# A minibinder interface on a Microbacterium SseB N-terminal domain protein

A tryptophan on one of the target's helices was the most distinctive residue of this site, offering a broad aromatic surface among aliphatic and small polar side chains. The target was an SseB protein N-terminal domain-containing protein from Microbacterium, and the binder was a helical miniprotein of 64 residues.

Target sequence: MTDNPRNVLEIALVRGRENLLNMQTILWVFASSTIYVPSGTEPGENMTNFQPVLFERDGTQMVACYSELDRGNGIQDLAPYMVTMTGLKLLTGVPSDQGIVLNAGSTIGFDIAPKGISAIRTEIGV

Starting binder sequence: MDEEIEELLAGYSPRKRELGRAIFRKLEEKLGSPEYAFEAVANGHRVFLARAPDASLERFLKAQ

Computed backbone of the complex, before any changes:
């Protein structure tokens, strides 16, 4: 797997790491992008079987997601199913006390704390 | 690229089209590529251009 960005979300992440793009813009790009959310169980017809992977950061649970399928290869043994959705779908579905981690362990990645999720949802109007 | 953006925005009110153009120009500056800027706006059309109140888009532009 290369560290080169391959889509607009990944470009935005690189530009943000270079301090050339603010977090608000990154979150707007994230909300409009297709992302991949690993699940430990096969999602059923009713979405109640969807079990996202949670990382813990300083006492906060963080939902794992990836900007491309193969960026999640390292978690495949624990969570073999990938659910495709928009970043907006994930932002609206995460419990209010959880955050999101995109591309954990990659230089092309970022975290969104629960307050950041609340802020961007309010800005988009959801 | 201007023609492609105008086509994308054609179904919106004059104010929303103005905001969409401003967002495209800002994203072009920030992303360093008109092609990626167009992709971001085209994806945003599905998510926030169609759904967000104009005031939210205005706040986004002011924060840049």
């Amino acid at each position: 797997m290369t560290d080169n960005p391959r889509n607009v979300l990944e470009i935005a992440l690189v530009r943000g790491r270079e301090n050339l793009l603010n977090m608000q813009t990154i979150l707007w790009v994230f909300a409009s992008s297709t992302i991949y959310v690993p699940s430990g169980t096969e999602p059923g017809e009713n979405m109640t079987n969807f079990q996202p992977v949670l990382f813990e950061r300083d006492g906060t649970q963080m939902v794992a997601c990836y900007s491309e399928l193969d960026r999640g290869n390292g978690i495949q043994d624990l969570a073999p199913y990938m659910v495709t959705m928009t970043g907006l779908k994930l932002l609206t579905g995460v419990p209010s006390d959880q955050g999101i981690v995109l591309n954990a362990g990659s230089t092309i990645g970022f975290d969104i704390a629960p307050k950041g999720i609340s802020a961007i949802r309010t800005e988009i109007g959801v | 690229m201007d023609e492609e953006i105008e086509e994308l925005l054609a179904g919106y009110s004059p104010r929303k089209r103005e905001l969409g153009r401003a967002i495209f120009r800002k994203l072009e500056e920030k992303l360093g590529s008109p092609e990626y800027a167009f992709e971001a706006v085209a994806n945003g059309h599905r998510v926030f251009l169609a759904r967000a109140p104009d005031a939210s888009l205005e706040r986004f532009l002011k924060a840049q």

All structures and changes in binding were computational predictions, and none was checked by experiment.

In the starting model, binder residues Ile23, Phe48, Leu57 and Phe60 gathered around that tryptophan, target Trp28. Binder helices 2 and 3 also met a patch formed by target Val8, Ile11, Ala12 and Arg15, while the end of helix 4 lay near target Asn22 and Thr25. Each variant was made from the best design so far and compared with it.

## The Trp28 surface and the loop facing target Ile124

The first variant combined A40S and A63I. Binder Ala40, in helix 3, had only grazed target Val8 and Ser32, and Ala63, in helix 4, had made a backbone hydrogen bond to target Asn22. Computed against the starting design, the pair was strongly negative for binding. The variant could not be placed reliably on the target, so its contacts offered no explanation. Either larger side chain may have been hard to accommodate, and neither was kept.

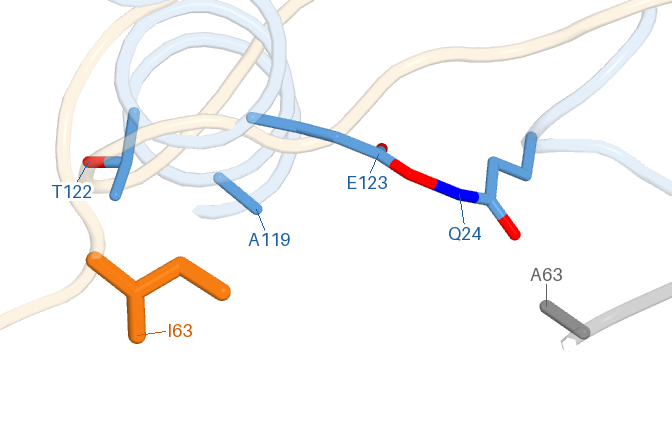
A63I laid onto the earlier design's pose, with the old side chain in gray, the new one in orange, and target Gln24, Ala119, Thr122 and Glu123 in blue. Here and below, any dashes link polar atoms that lie close in one sampled model; some don't hold up in repeat predictions, and the text doesn't count them.

A52W enlarged a binder loop residue that had rested on target Ile124. Binding was evaluated for this substitution, which was predicted to hurt it. The model settled on no dependable binding arrangement. A rigid indole may have been too bulky for the space beside Ile124, and alanine was retained.

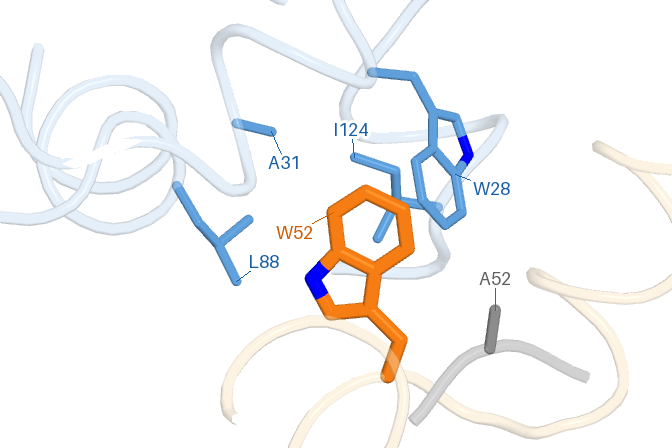
A52W with target Trp28, Ala31, Leu88 and Ile124.

A52L replaced the same alanine, again starting from its contact with target Ile124. In the prediction, leucine appeared beneficial to binding. Leu52 reached both Trp28 and Ile124 of the target. Elsewhere, binder Leu31 gained contact with target Ile11, and binder Ser56 lost its hydrogen bond to the backbone of target Glu123. Leucine probably bridged two hydrophobic surfaces that alanine was too short to span, without the bulk of tryptophan. A52L was carried forward.

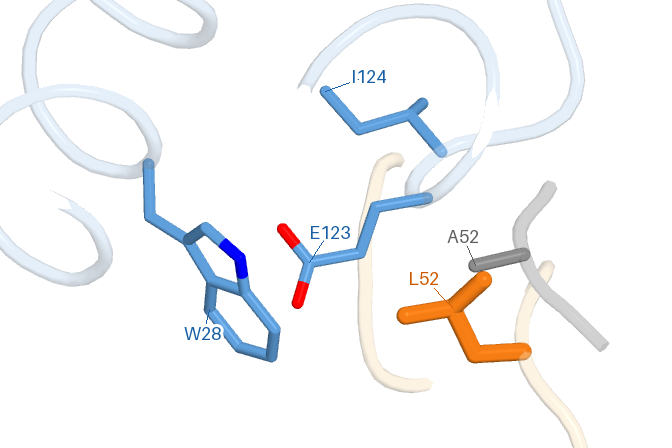
A52L with target Trp28, Glu123 and Ile124.

F48V shortened another binder loop residue, whose ring had lain against target Trp28 and Ile124. The calculation marked this variant as probably a much worse binder, and it yielded no trustworthy pose. Valine is hydrophobic, but it presumably lacked the reach and flat surface needed to cover both target side chains. Phe48 stayed.

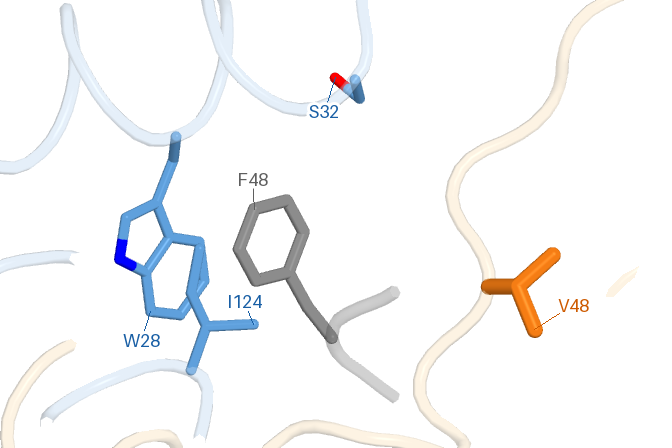
F48V laid onto the earlier design's pose, with target Trp28, Ser32 and Ile124.

## The contact faces of binder helices 3 and 4

S56T and Q64I were introduced together. Binder Ser56, in helix 4, had no persistent target contact at this stage, and the terminal Gln64 had formed a hydrogen bond with target Thr25. In terms of predicted binding, the pair was a large improvement over the best design so far. Thr56 only brushed target Glu123, and Ile64 lay at the edge of contact with target Asn22 and Thr25. Binder Ala63 regained its backbone hydrogen bond to Asn22, while binder Phe60 lost contact with target Gln24. These modest shifts did not explain so large a gain. Added nonpolar surface may have helped seat helix 4, but neither substitution could be credited alone. Both were carried forward.

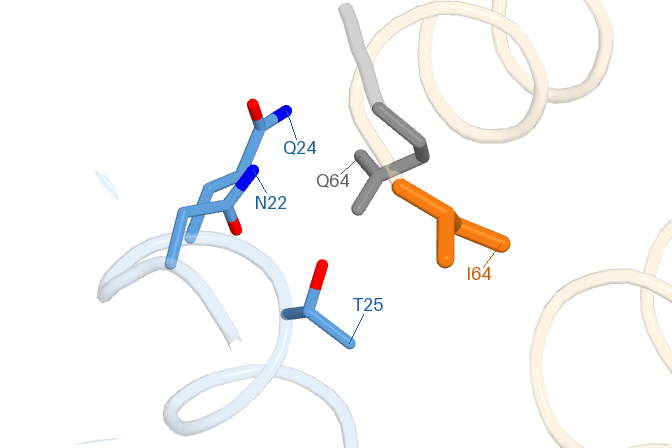
Q64I with target Asn22, Gln24 and Thr25.

G44I added a side chain to binder helix 3, where glycine had scarcely reached target Ser32. Computed against the best design so far, the change was positive for binding. Ile44 settled against Ser32, binder Val47 gained contact with target Thr86, and binder Phe48 extended to target Ala31 and Ser32. A hydrogen bond from binder Arg51 to the backbone of target Ile124 was lost. Isoleucine plausibly filled a gap, and replacing a flexible glycine may also have steadied the helix. G44I was kept.

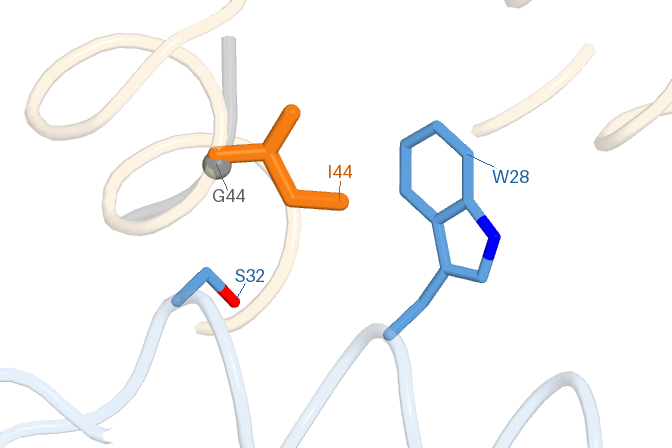
G44I with target Trp28 and Ser32.

Y36F removed the hydroxyl from a ring in binder helix 3 that had covered target Asn7, Val8 and Ile11. When binding was modelled, the substitution neither helped nor hurt. Phe36 covered the same residues, suggesting that the ring supplied the contact and the hydroxyl added little. Tyr36 was retained.

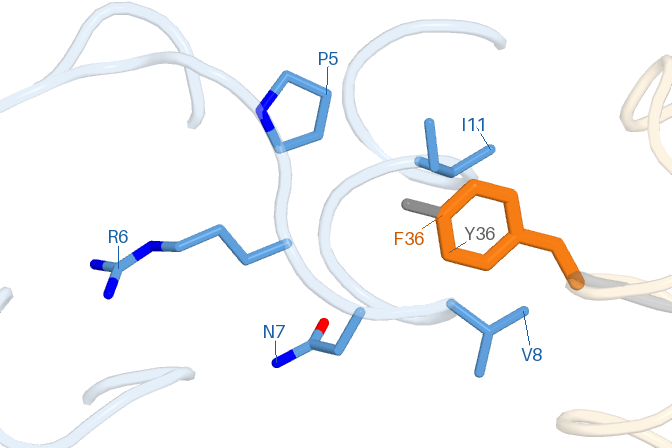
Y36F with target Pro5, Arg6, Asn7, Val8 and Ile11.

F60I and A63L altered binder helix 4 together. Phe60 had lain against target Thr25 and Trp28, while Ala63 had touched target Gln24 and made its backbone hydrogen bond to Asn22. In the model, the pair appeared highly detrimental to binding. Leu63 preserved both of alanine's interactions, but Ile60 kept only Trp28. Binder Leu57 came away from Trp28 and binder Val47 from target Thr86, although binder Arg59 gained a salt bridge with target Glu123. Losing the ring may have loosened the surrounding packing, though a cost from Leu63 could not be excluded. The pair was dropped.

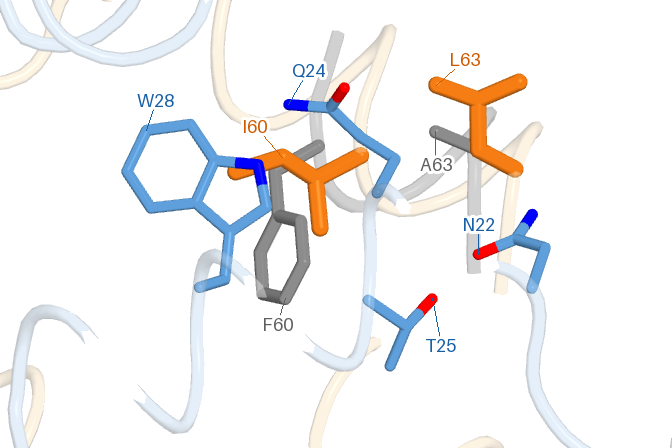
F60I and A63L with target Asn22, Gln24, Thr25 and Trp28.

E39T was paired with T56W. Binder Glu39, in helix 3, had leaned on target Val8 and formed a hydrogen bond to its backbone, and binder Thr56 by now rested on target Trp28. The prediction classed this variant as probably a far weaker binder. Thr39 still touched Val8 but lacked the hydrogen bond, and Trp56 still met Trp28. Binder Ile44, Val47 and Leu57 lost their respective contacts with target Ser32, Thr86 and Trp28. The added indole may have wedged the surfaces apart, but the two effects were not separated. Neither substitution was kept.

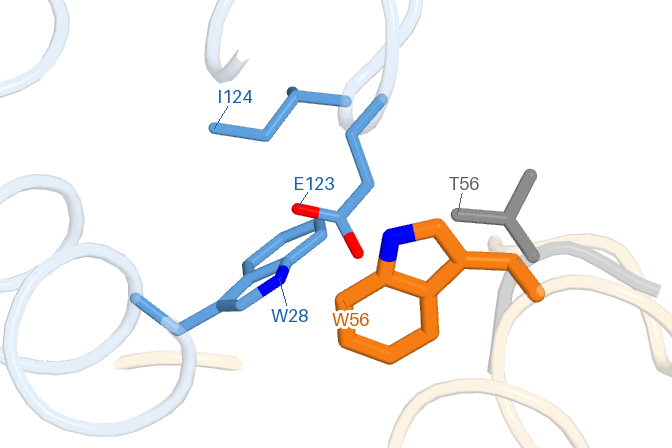
T56W with target Trp28, Glu123 and Ile124.

## The Val8 to Arg15 patch and the Trp28 flank of the target

E29R reversed a charge in binder helix 2, where glutamate had made only glancing contact with target Arg15. For predicted binding, it was neither a gain nor a loss relative to the best design so far. Arg29 remained just as marginal to Arg15, so the position was probably too peripheral for its charge to matter. Glu29 stayed.

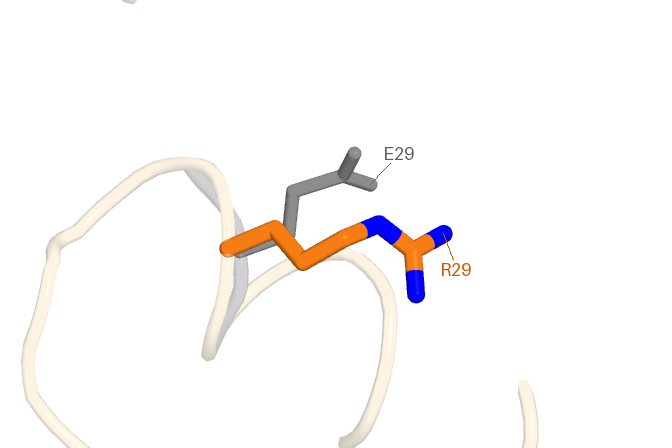
E29R, with no target residue close enough to be drawn.

E39D shortened the binder side chain that had contacted target Val8 and bonded to its backbone. Computed against the best design so far, the result was flat for binding. Asp39 kept the contact but lost the hydrogen bond, and binder Ile44 slipped off target Ser32. Both interactions therefore seemed dispensable, making their loss an unlikely sole explanation for the result of E39T with T56W. Glu39 was retained.

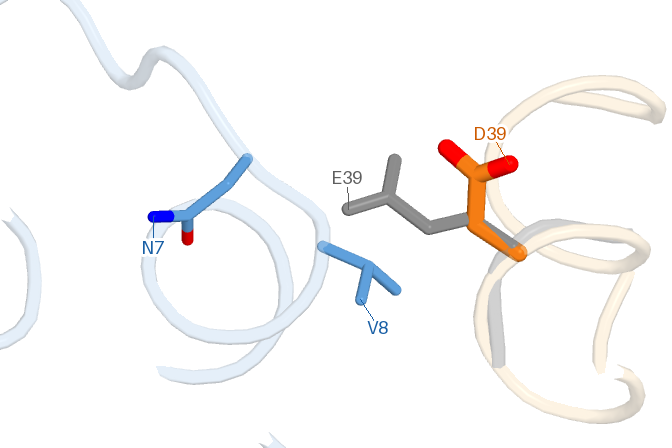
E39D with target Asn7 and Val8.

T56V and F60V placed two valines in binder helix 4. Both original residues had touched target Trp28, and Phe60 had also reached target Thr25. Binding was evaluated for the pair, which was predicted to hurt it severely. Val56 only skimmed target Trp28 and Glu123, and Val60 retained Trp28 alone. Binder Ile64 gained contact with Thr25, but binder Ile44, Val47 and Leu57 parted from target Ser32, Thr86 and Trp28, respectively. The resemblance to the variant containing F60I suggested that a smaller, branched residue could not stand in for the ring. The pair was discarded.

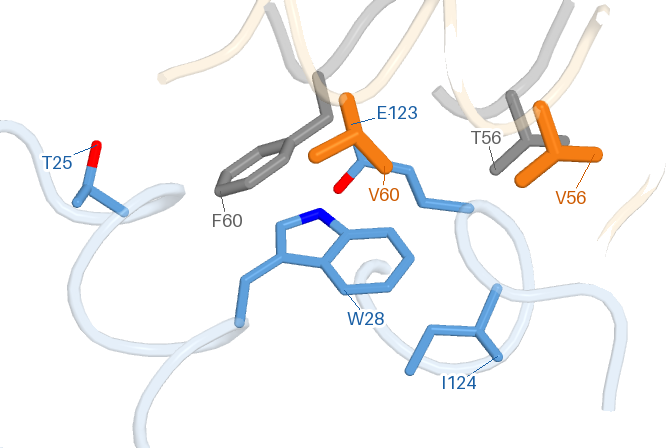
T56V and F60V with target Thr25, Trp28, Glu123 and Ile124.

L57Y put an aromatic residue in binder helix 4 where leucine had pressed against target Trp28. It appeared inconsequential for computed binding. Tyr57 hardly met Trp28, and binder Phe48 lost contact with target Ala31 and Ser32. However, binder Ile44 now reached Trp28, and binder Arg59 formed a hydrogen bond to the backbone of target Glu123. These changes may have offset one another. Leu57 stayed.

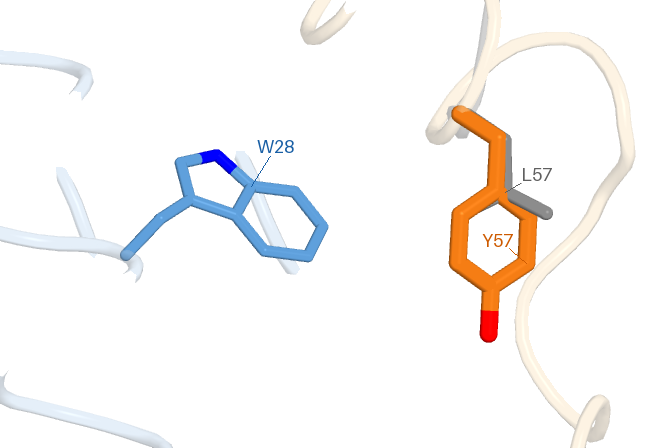
L57Y with target Trp28.

G32Y added a ring to the loop between binder helices 2 and 3, where glycine had been just within reach of target Arg15. The calculation marked it as probably a neutral change. Tyr32 lay against Arg15, while binder Leu31 lost contact with target Ala12. One peripheral contact had apparently been traded for another, and Gly32 was retained.

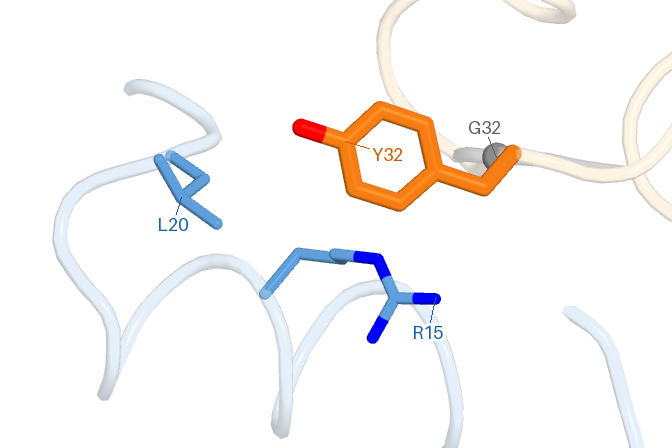
G32Y with target Arg15 and Leu20.

I44H was combined with R51W. Binder Ile44 had sat against target Ser32, and the binder loop residue Arg51 had lightly touched target Val126. In terms of predicted binding, the pair was a large step backward from the best design so far. No reliable complex emerged from which to read contacts. A polar imidazole may have suited the space at position 44 poorly, or tryptophan may have crowded the loop. Neither was carried forward.

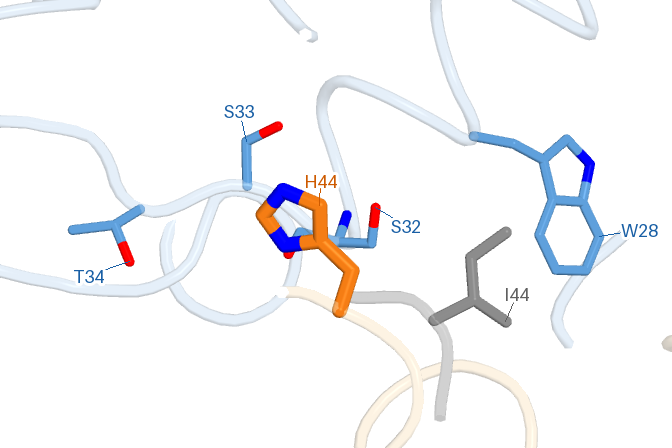
I44H with target Trp28, Ser32, Ser33 and Thr34.

T56V alone exchanged a hydroxyl for a methyl group in a binder residue that had rested on target Trp28. Computed against the best design so far, it left binding about level. Val56 maintained the contact, so the hydroxyl seemed unnecessary. This pointed to F60V as the likelier cause of the loss when the two were combined. Thr56 was retained.

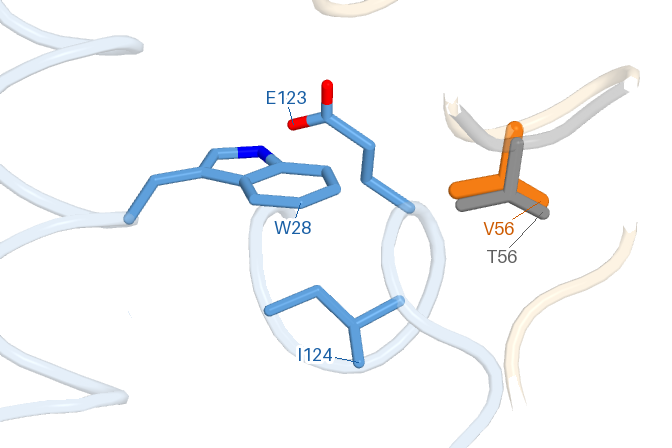
T56V with target Trp28, Glu123 and Ile124.

Y36W enlarged the binder ring that had covered target Asn7, Val8 and Ile11. Binding was evaluated for this substitution, which was predicted neither to help nor to hurt. Trp36 kept those contacts and added target Arg6. Since tyrosine, phenylalanine and tryptophan fared alike, a single ring probably covered the useful part of this patch. Tyr36 stayed.

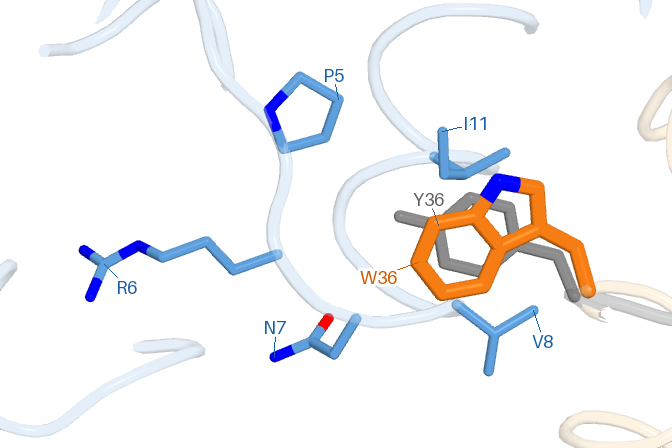
Y36W with target Pro5, Arg6, Asn7, Val8 and Ile11.

## The interface as a whole

The best design overall carried G44I, A52L, S56T and Q64I. It was predicted to bind far better than the starting design, and its interface was modelled with confidence.

Final binder sequence: MDEEIEELLAGYSPRKRELGRAIFRKLEEKLGSPEYAFEAVANIHRVFLARLPDATLERFLKAI

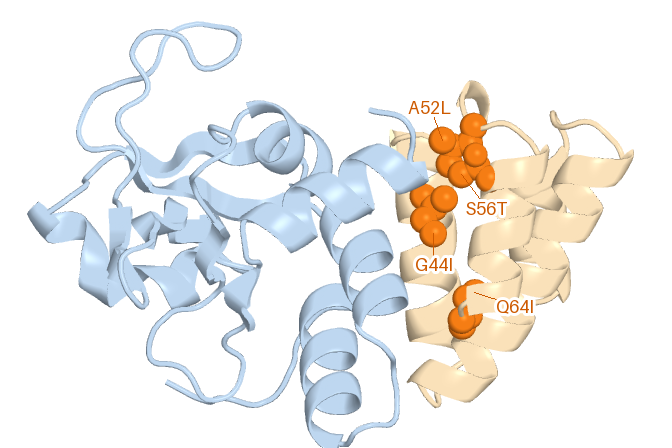
The final complex, with the target in pale blue, the binder in pale orange, and the side chains that differ from the start as orange spheres.

The predictions favored a closely fitted, largely hydrophobic cluster around target Trp28, built from binder Phe48, Leu52, Thr56, Leu57 and Phe60. Phenylalanine was preferred at position 48, where it also reached target Ala31, Ser32, Leu88 and Ile124. It seemed preferred at position 60 as well, although that evidence came from paired substitutions. Position 52 was best served by a medium-sized aliphatic residue spanning target Trp28 and Ile124, and position 44 by isoleucine beside target Ser32. Threonine or valine suited position 56, while Ile64 was supported only jointly with Thr56.

The patch around target Val8 and Arg15 was more permissive. Binder position 36 accepted each aromatic residue tried, position 39 accepted either acidic residue, and E29R and G32Y brought no predicted advantage.

The predictions disfavored small branched residues in place of binder Phe48 or Phe60, and tryptophan at position 52. Ser40, Thr39, His44, Trp51, Trp56 and larger residues at position 63 warranted caution, though each occurred only within an unfavorable pair. Overall, the models favored keeping the binder's phenylalanine rings against target Trp28 and filling nearby gaps with nonpolar side chains of moderate size.